# Editing a nanobody against an Hpt domain-containing protein

The target was an Hpt domain-containing protein from Pararhodobacter zhoushanensis.

Target sequence: MIDWEHVNQLRTDVGDGFDDIVEVFLQEVSDRLARVDVDADLQTLAADLHFLKGAALNLGFQDFAERCARGEDSAMAGRRGEVTLSELIQSFEDTRAAFVSGLSRQAA

Starting nanobody (VHH), numbered sequentially along the chain: QVQLQESGGGLVQAGGSLRLSCAVSGISFSYLDMYWYRQAPGKQRELVAIILASGNTYYADSAKGRFTISRDNTKNTVYLQMDNLKPEDTAVYYCNARLDYDSYWGQGTQVTVSS

Here is the predicted structure of the unmutated complex.
């Protein structure tokens, strides 16, 4: 679900600014996800899913990023019906909750 | 193949300025998040600045107010403008590009600030 080794490396790299950077990355994912339109042209849909994949991996959100990658592949293949926005949103929300909970355990 | 090439380092007197460049090839630059790190002798590598693909920036406290990160997507290049340099800024500076789980590093460029 979450690559905690990557998250811990990010914390080491950034130091005291870690919480601020995490919020920037979370906001980037949330903003892009809110604008995904499964009825947009297929290039736009694929590009948004590609962006979400990359932004999610900044936080080590492996499972969410994989869902975005599969959606990107489906959009590129012309199969927009395989992209289920409600499942992407739910996956992000579940991952964010697990991430916040896991940060408390990692810091303890 | 992906290549990052830093340039612009050198020797400068305290109070001076340098502009570092990192040219990226072999990958779509517009999707990259670009990072600058530095490592002084005997110290751990530390983050200096980030510019995201969106254009949003972040600066470490040591860089805030003196350094500016920027990008030019038409030249596939990220820059670090360093002003009011201090001897404490002496380090090897590395650019780092991230896309998905992939991370690409340059070879580093030496910055030396004499008192």
């Amino acid at each position: 679900m979450i690559d905690w080794e990557h998250v811990n490396q990010l914390r080491t790299d950034v130091g005291d600014g870690f919480d601020d950077i995490v919020e920037v990355f979370l906001q980037e994912v949330s903003d892009r996800l809110a604008r995904v339109d499964v009825d947009a042209d297929l290039q736009t849909l694929a590009a948004d899913l590609h962006f979400l994949k990359g932004a999610a991996l900044n936080l080590g959100f492996q499972d969410f990023a994989e869902r975005c990658a599969r959606g990107e592949d489906s959009a590129m293949a012309g199969r927009r019906g395989e992209v289920t926005l409600s499942e992407l949103i739910q996956s992000f929300e579940d991952t964010r909750a697990a991430f916040v909970s896991g940060l408390s355990r990692q810091a303890a | 193949q992906v290549q990052l090439q830093e340039s612009g380092g050198g020797l400068v007197q305290a109070g001076g300025s340098l502009r570092l460049s990192c040219a990226v090839s072999g990958i779509s630059f517009s999707y990259l998040d670009m990072y600058w790190y530095r490592q002084a002798p005997g110290k751990q590598r530390e983050l200096v600045a980030i510019i995201l693909a969106s254009g949003n920036t972040y600066y470490a406290d040591s860089a805030k107010g003196r350094f500016t990160i920027s990008r030019d997507n038409t030249k596939n290049t990220v820059y670090l403008q360093m002003d009011n340099l201090k001897p404490e800024d002496t380090a090897v500076y590395y650019c780092n590009a991230r896309l998905d789980y992939d991370s690409y590093w340059g070879q580093g460029t030496q910055v030396t600030v004499s008192s």

All structures and outcomes here were computed, not measured by experiment.

## Design 1: Y31S + L52H

The Y31S + L52H variant was assessed against the starting nanobody, the first running best, and its predicted binding was weaker. The binder's Tyr31 (CDR1) had rested against target His50, and its Leu52 (CDR2) against target Phe25 and Glu28. The variant could not be placed reliably on the target. Both edits traded nonpolar surface for polarity, but their effects could not be separated.

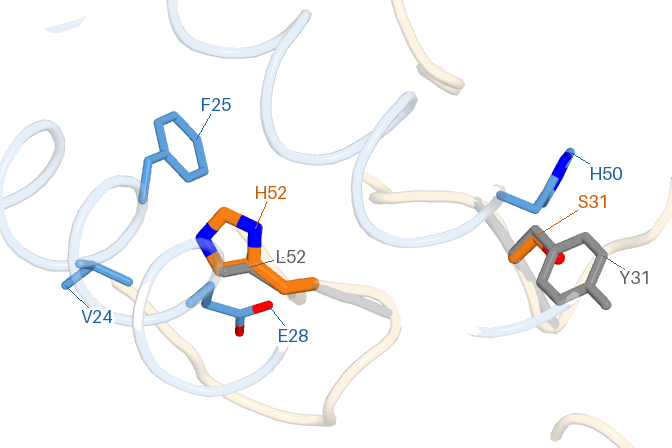
Y31S + L52H laid onto the earlier pose near target Val24, Phe25, Glu28 and His50, with old side chains gray, new ones orange and target residues blue. Each close-up shows one of several predicted models, with close polar atoms joined by dashes; only those that persist from model to model count as bonds in the text.

## Design 2: L52F

With L52F in place, the target was predicted to be engaged worse than by the running best. Phenylalanine kept the position hydrophobic, yet no dependable complex emerged. Its rigid ring may have fitted poorly where leucine met target Phe25 and Glu28.

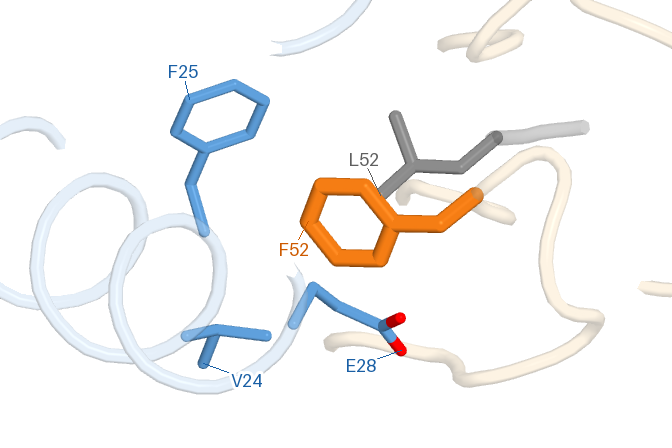
L52F beside target Val24, Phe25 and Glu28.

## Design 3: L52E

With L52E, the modelled association with the target seemed to deteriorate. The binding geometry became uncertain. The edit put a carboxylate next to target Phe25 and the acidic Glu28, so lost hydrophobic contact and charge repulsion were both plausible costs.

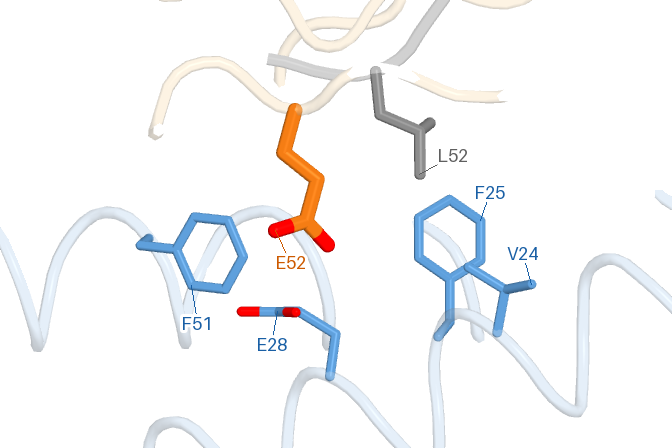
L52E among target Val24, Phe25, Glu28 and Phe51.

## Design 4: Y101F

After Y101F, the predicted affinity for the target was lower. The binder's Tyr101, in CDR3, had touched target Asp3, Leu57 and Gln62 and hydrogen-bonded to Gln62. Removing its hydroxyl left no trustworthy pose, suggesting that a polar tip was useful here in the starting design.

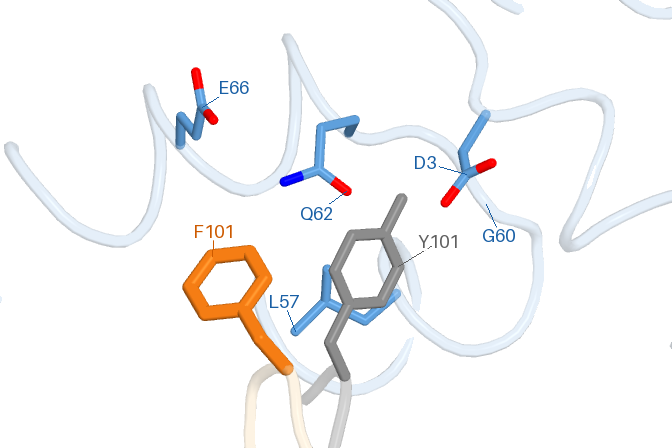
Y101F with target Asp3, Leu57, Gly60, Gln62 and Glu66.

## Design 5: L52W

The L52W variant was predicted to bind the target worse. Again the model did not settle on a complex. With aromatic and acidic replacements both faring poorly, the site at target Phe25 and Glu28 appeared to suit a compact aliphatic side chain. Leu52 stayed, and the starting nanobody remained the running best.

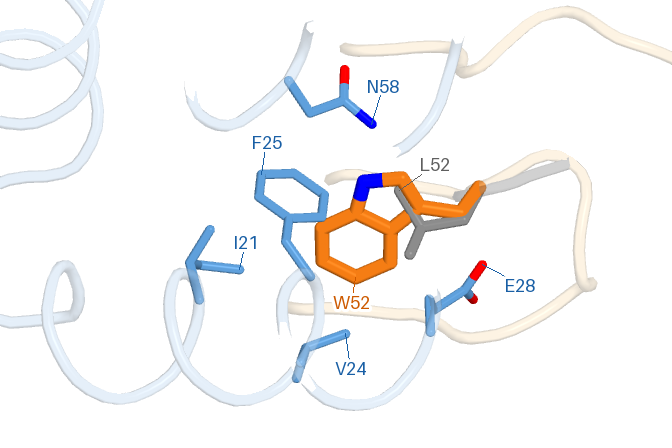
L52W laid onto the earlier pose near target Ile21, Val24, Phe25, Glu28 and Asn58.

## Design 6: Y58W

Y58W against the running best gave a large advantage in predicted binding to the variant. In CDR2, Tyr58 had leaned on target Ile21, whereas Trp58 spread across Val14, Asp20, Ile21 and Val24. The broader indole probably covered this largely hydrophobic patch more completely.

Contacts shifted elsewhere too. Binder Tyr31 picked up target Phe51, binder Tyr35 hydrogen-bonded to target Asn58, and binder Leu47 nestled against target Asp13. In CDR3, Asp100 lost its packing with target Leu57, and Tyr101 its packing with target Gln62. Y58W was carried forward.

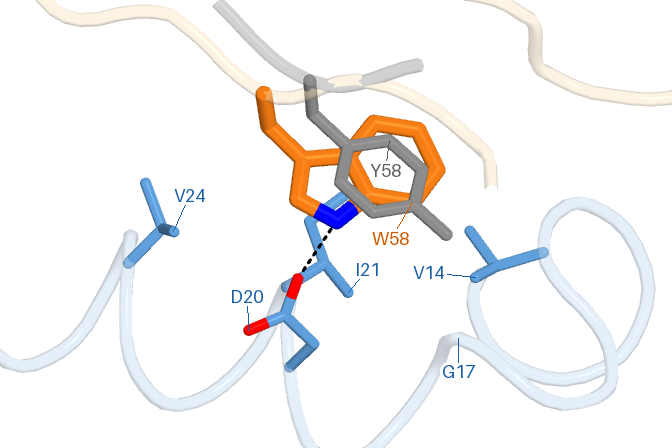
Y58W with target Val14, Gly17, Asp20, Ile21 and Val24.

## Design 7: D100E

Binding of the D100E variant was computed to be weaker than that of the running best. Asp100, in CDR3, had formed a salt bridge with target Lys53. Glu100 kept the bridge and added packing against Lys53 and Leu57, so the contacts did not explain the decline. The longer, more flexible side chain may have cost more to hold in place.

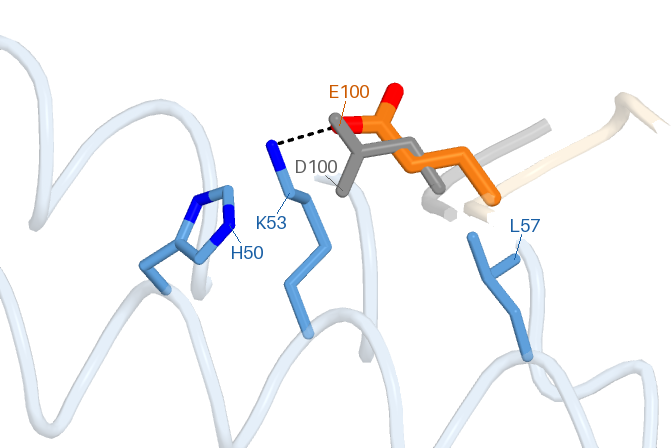
D100E near target His50, Lys53 and Leu57.

## Design 8: Y35R

With Y35R in place, the nanobody was expected to engage the target worse than the running best did. Like Tyr35, Arg35 hydrogen-bonded from CDR1 to target Asn58, and binder Asp100 gained packing against target Lys53. However, target Asp13 lost its hydrogen bond with framework Tyr37 and its salt bridge with framework Arg45. Keeping the local bond was apparently not enough when the neighboring framework contacts were disturbed.

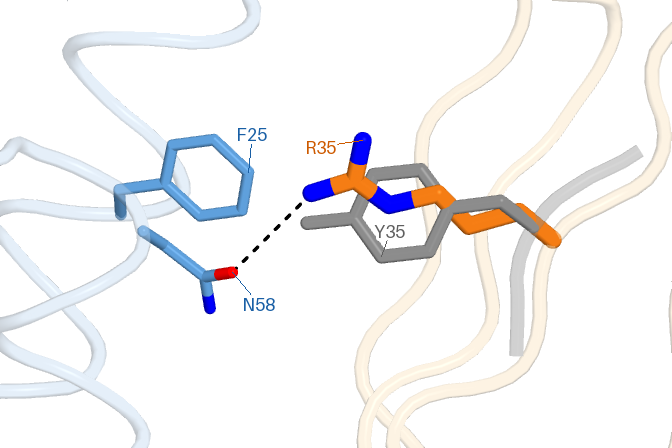
Y35R beside target Phe25 and Asn58.

## Design 9: S54P

With S54P, the predicted association with the target seemed to hold. Ser54, in CDR2, had hydrogen-bonded to target Glu28, while Pro54 lay against target Arg32 and Phe51 instead. Binder Tyr31 gained a backbone hydrogen bond to target His50, and binder Leu52 lost touch with Glu28. The gains and losses appeared to cancel, and the running best kept Ser54.

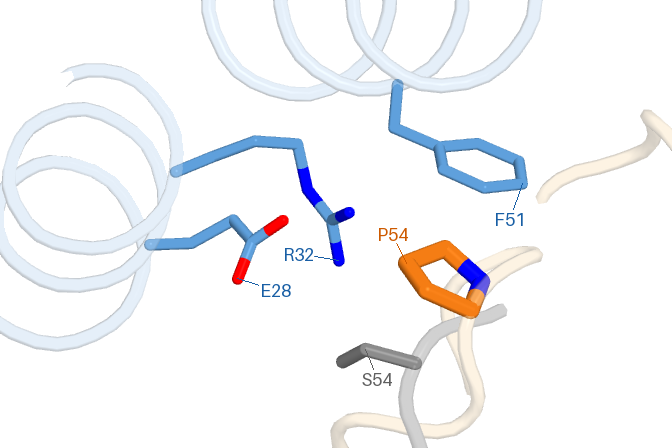
S54P among target Glu28, Arg32 and Phe51.

## Design 10: Y35I

After Y35I, the computed affinity was far lower. No credible bound arrangement was found. Isoleucine's side chain could not replace the hydrogen bond from Tyr35 to target Asn58, and its short, branched shape probably filled the space of the ring badly.

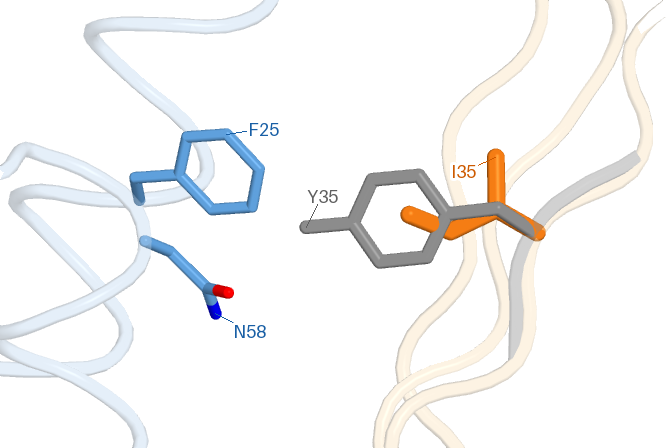
Y35I laid onto the earlier pose near target Phe25 and Asn58.

## Design 11: S30G + S54N

The S30G + S54N variant was predicted to bind much worse. Ser30, in CDR1, had only grazed target Phe51, while Ser54 had bonded to target Glu28. With both replaced, the nanobody's position became uncertain. Glycine may have loosened CDR1, or asparagine may have crowded the CDR2 turn, but neither edit was tested alone.

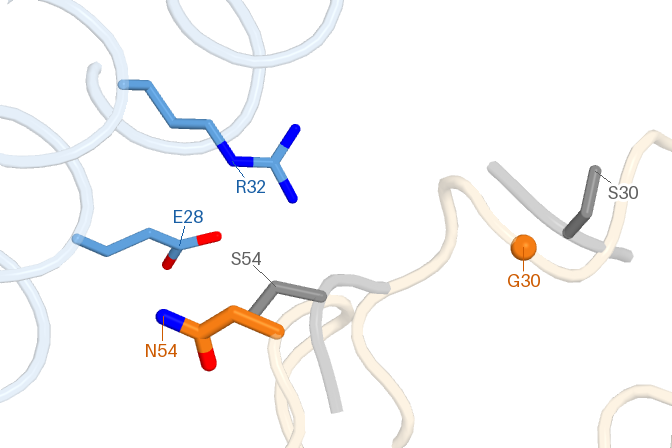
S30G + S54N, with target Glu28 and Arg32 drawn.

## Design 12: S54H

In predicted binding, S54H against the running best left the running best far ahead. Histidine could in principle have hydrogen-bonded to target Glu28 as serine had, but the complex was not modelled convincingly. Since compact proline had been tolerated without that bond, size seemed more important at binder position 54 than hydrogen bonding.

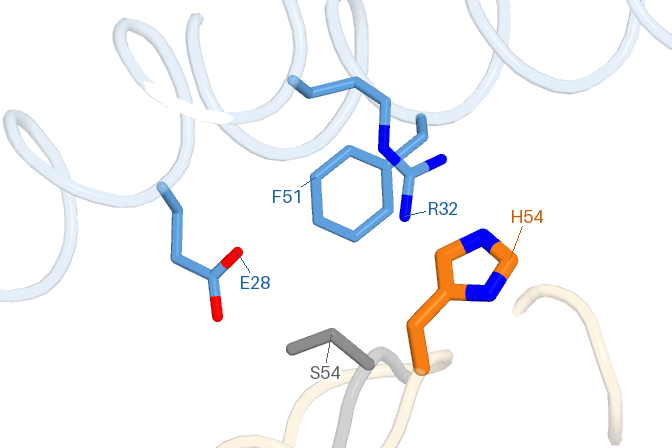
S54H near target Glu28, Arg32 and Phe51.

## Design 13: N56R + Y101E

For the N56R + Y101E variant, modelled binding was far stronger than that of the running best. Asn56, in CDR2, had offered a hydrogen bond to target Glu28. Arg56 stretched along target Val24, Gln27 and Glu28 and formed salt bridges with Glu28 and Asp31, a natural match for a long cationic side chain on an acidic helix face.

Binder Tyr101 by then retained only its contact with target Leu57, which Glu101 preserved. The visible changes centered on Arg56, but no variant isolated either edit's share of the gain. Both were carried forward.

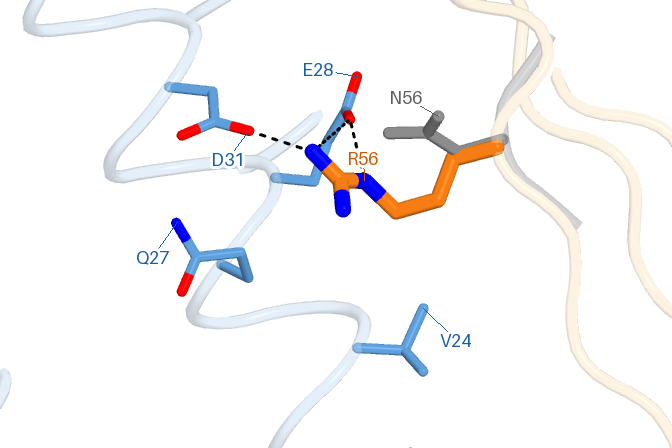
N56R with target Val24, Gln27, Glu28 and Asp31.

## Design 14: F29L

With F29L in place, the target was predicted to be engaged better than by the running best. Neither Phe29 nor Leu29, in CDR1, made a persistent contact with the target, so the contacts offered no explanation. An indirect effect on the loop's shape was possible. F29L joined the running best.

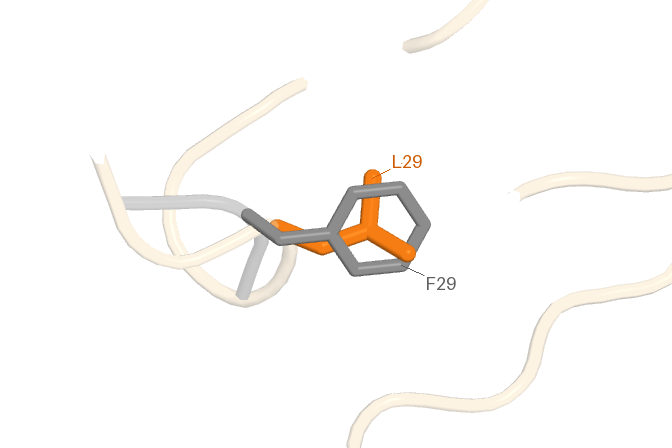
F29L, with no target residue close enough to be drawn.

## Design 15: Y35S

With Y35S, the computed association seemed to deteriorate. Ser35 made no lasting target contact, so the hydrogen bond to target Asn58 was gone, and binder Ile50 also lost its packing against target Ile21. Taken with the arginine and isoleucine variants, this suggested that the position needed both tyrosine's ring and the reach of its hydroxyl.

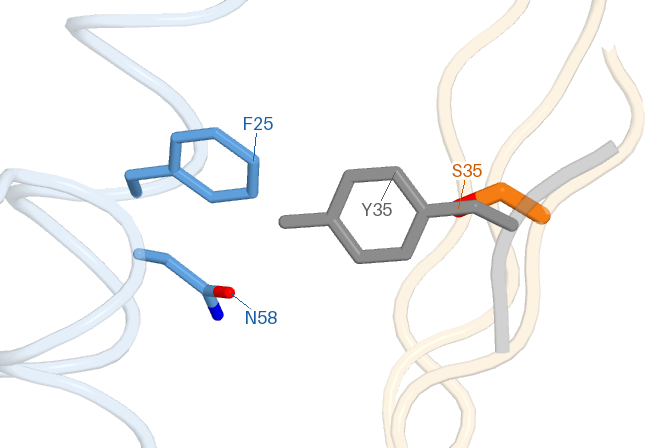
Y35S beside target Phe25 and Asn58.

## Design 16: R56Y

After R56Y, the expected affinity was much lower. The variant lacked a well-defined binding mode. Tyrosine offered bulk and a hydroxyl, but it could not reproduce the salt bridges from Arg56 to target Glu28 and Asp31, which was the likely cost.

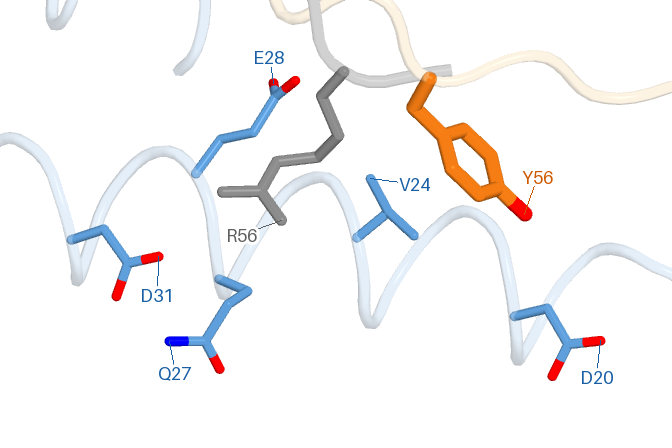
R56Y among target Asp20, Val24, Gln27, Glu28 and Asp31.

## Design 17: D33N + R98Q

The D33N + R98Q variant bound far worse in the prediction. Asp33, in CDR1, had hydrogen-bonded to target Asn58, while Arg98, in CDR3, only brushed target His6 and Asn58 at this stage. Neutralizing both left the placement unresolved. A weakened bond to Asn58 or altered charge interactions within the nanobody could have been responsible, and the two edits could not be judged separately.

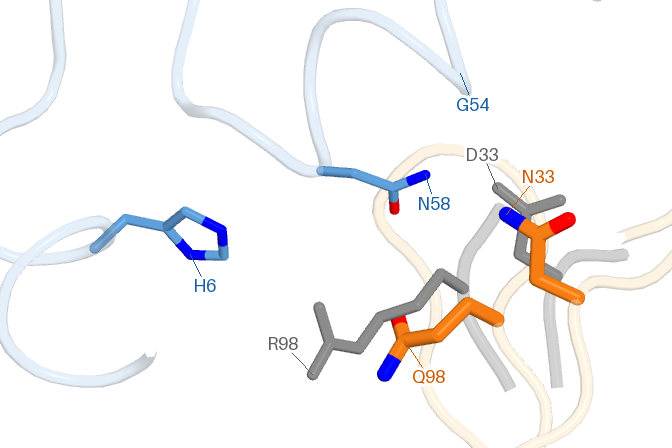
D33N + R98Q with target His6, Gly54 and Asn58.

## Design 18: R56Q

R56Q against the running best gave a large predicted binding advantage to the running best. Glutamine was polar and flexible, but shorter than arginine and uncharged, and it yielded no reliable complex. Together with the tyrosine result, this pointed to a need for positive charge within reach of target Glu28 and Asp31.

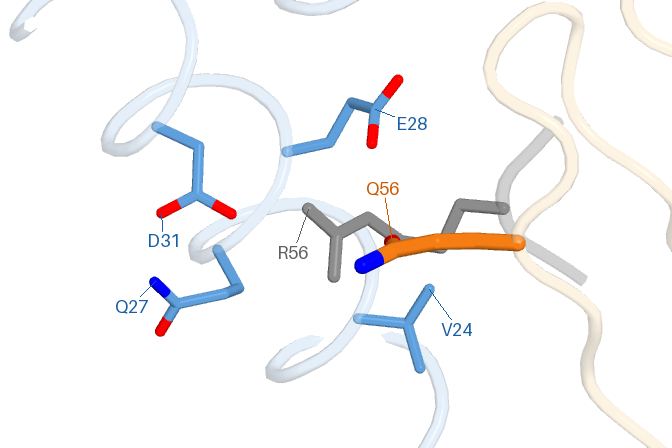
R56Q near target Val24, Gln27, Glu28 and Asp31.

## Design 19: Y31I

The Y31I variant's predicted binding was weaker than that of the running best. Tyr31 had lain against target Phe51, whereas Ile31 held no consistent target contact. Binder Tyr35 gained packing against target Phe25, apparently without making up the loss. In line with the earlier pair containing Y31S, the result suggested that this site favored a long aromatic side chain.

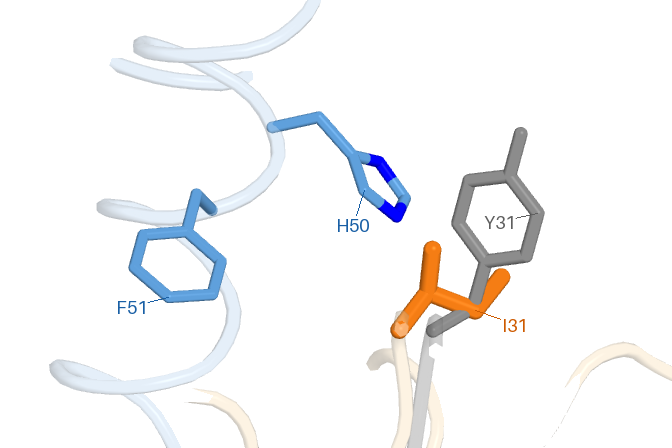
Y31I beside target His50 and Phe51.

## The final design

The best design overall was design 14, carrying F29L + N56R + Y58W + Y101E. It was predicted to bind far better than the starting nanobody, and its interface was modelled with confidence.

Final sequence: QVQLQESGGGLVQAGGSLRLSCAVSGISLSYLDMYWYRQAPGKQRELVAIILASGRTWYADSAKGRFTISRDNTKNTVYLQMDNLKPEDTAVYYCNARLDEDSYWGQGTQVTVSS

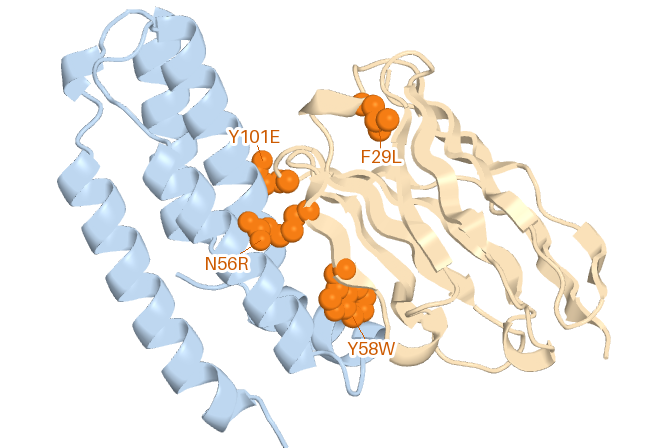
The whole final complex, with the target pale blue, the binder pale orange and the side chains that differ from the start as orange spheres.

## What this target wanted from a binder

The predictions favored a CDR2 that combined hydrophobic coverage with complementary charge. A broad aromatic at binder position 58 suited the patch at target Val14, Ile21 and Val24, and in the final model Trp58 also hydrogen-bonded to target Asp20. Aliphatic Ile50 and Leu52 met target Phe25, and a long positive side chain at 56 paired with target Glu28 and Asp31. Position 54 did best with a small residue, serine or proline.

In CDR1, the models favored tyrosine at 31 against target Phe51, and Asp33 with Tyr35 hydrogen-bonding to target Asn58. Leucine was preferred to phenylalanine at 29 for reasons the contacts did not reveal. In CDR3, the shorter acid, Asp100, was the preferred partner for target Lys53, while Glu101 lay against target Leu57. The unedited framework also took part: Tyr37, Arg45 and Leu47 gathered around target Asp13, and Lys64 formed a salt bridge with target Asp20.

The predictions argued against aromatic or acidic residues at binder position 52, a bulky one at 54, neutral replacements for Arg56, and neutralizing Asp33 and Arg98 together. They also disfavored each tested replacement of Tyr31 or Tyr35, and removing the hydroxyl of Tyr101 in the starting design. Extra contacts did not guarantee better predicted binding, which rose most in designs that better covered the target's hydrophobic patch or matched the acidic residues beside it.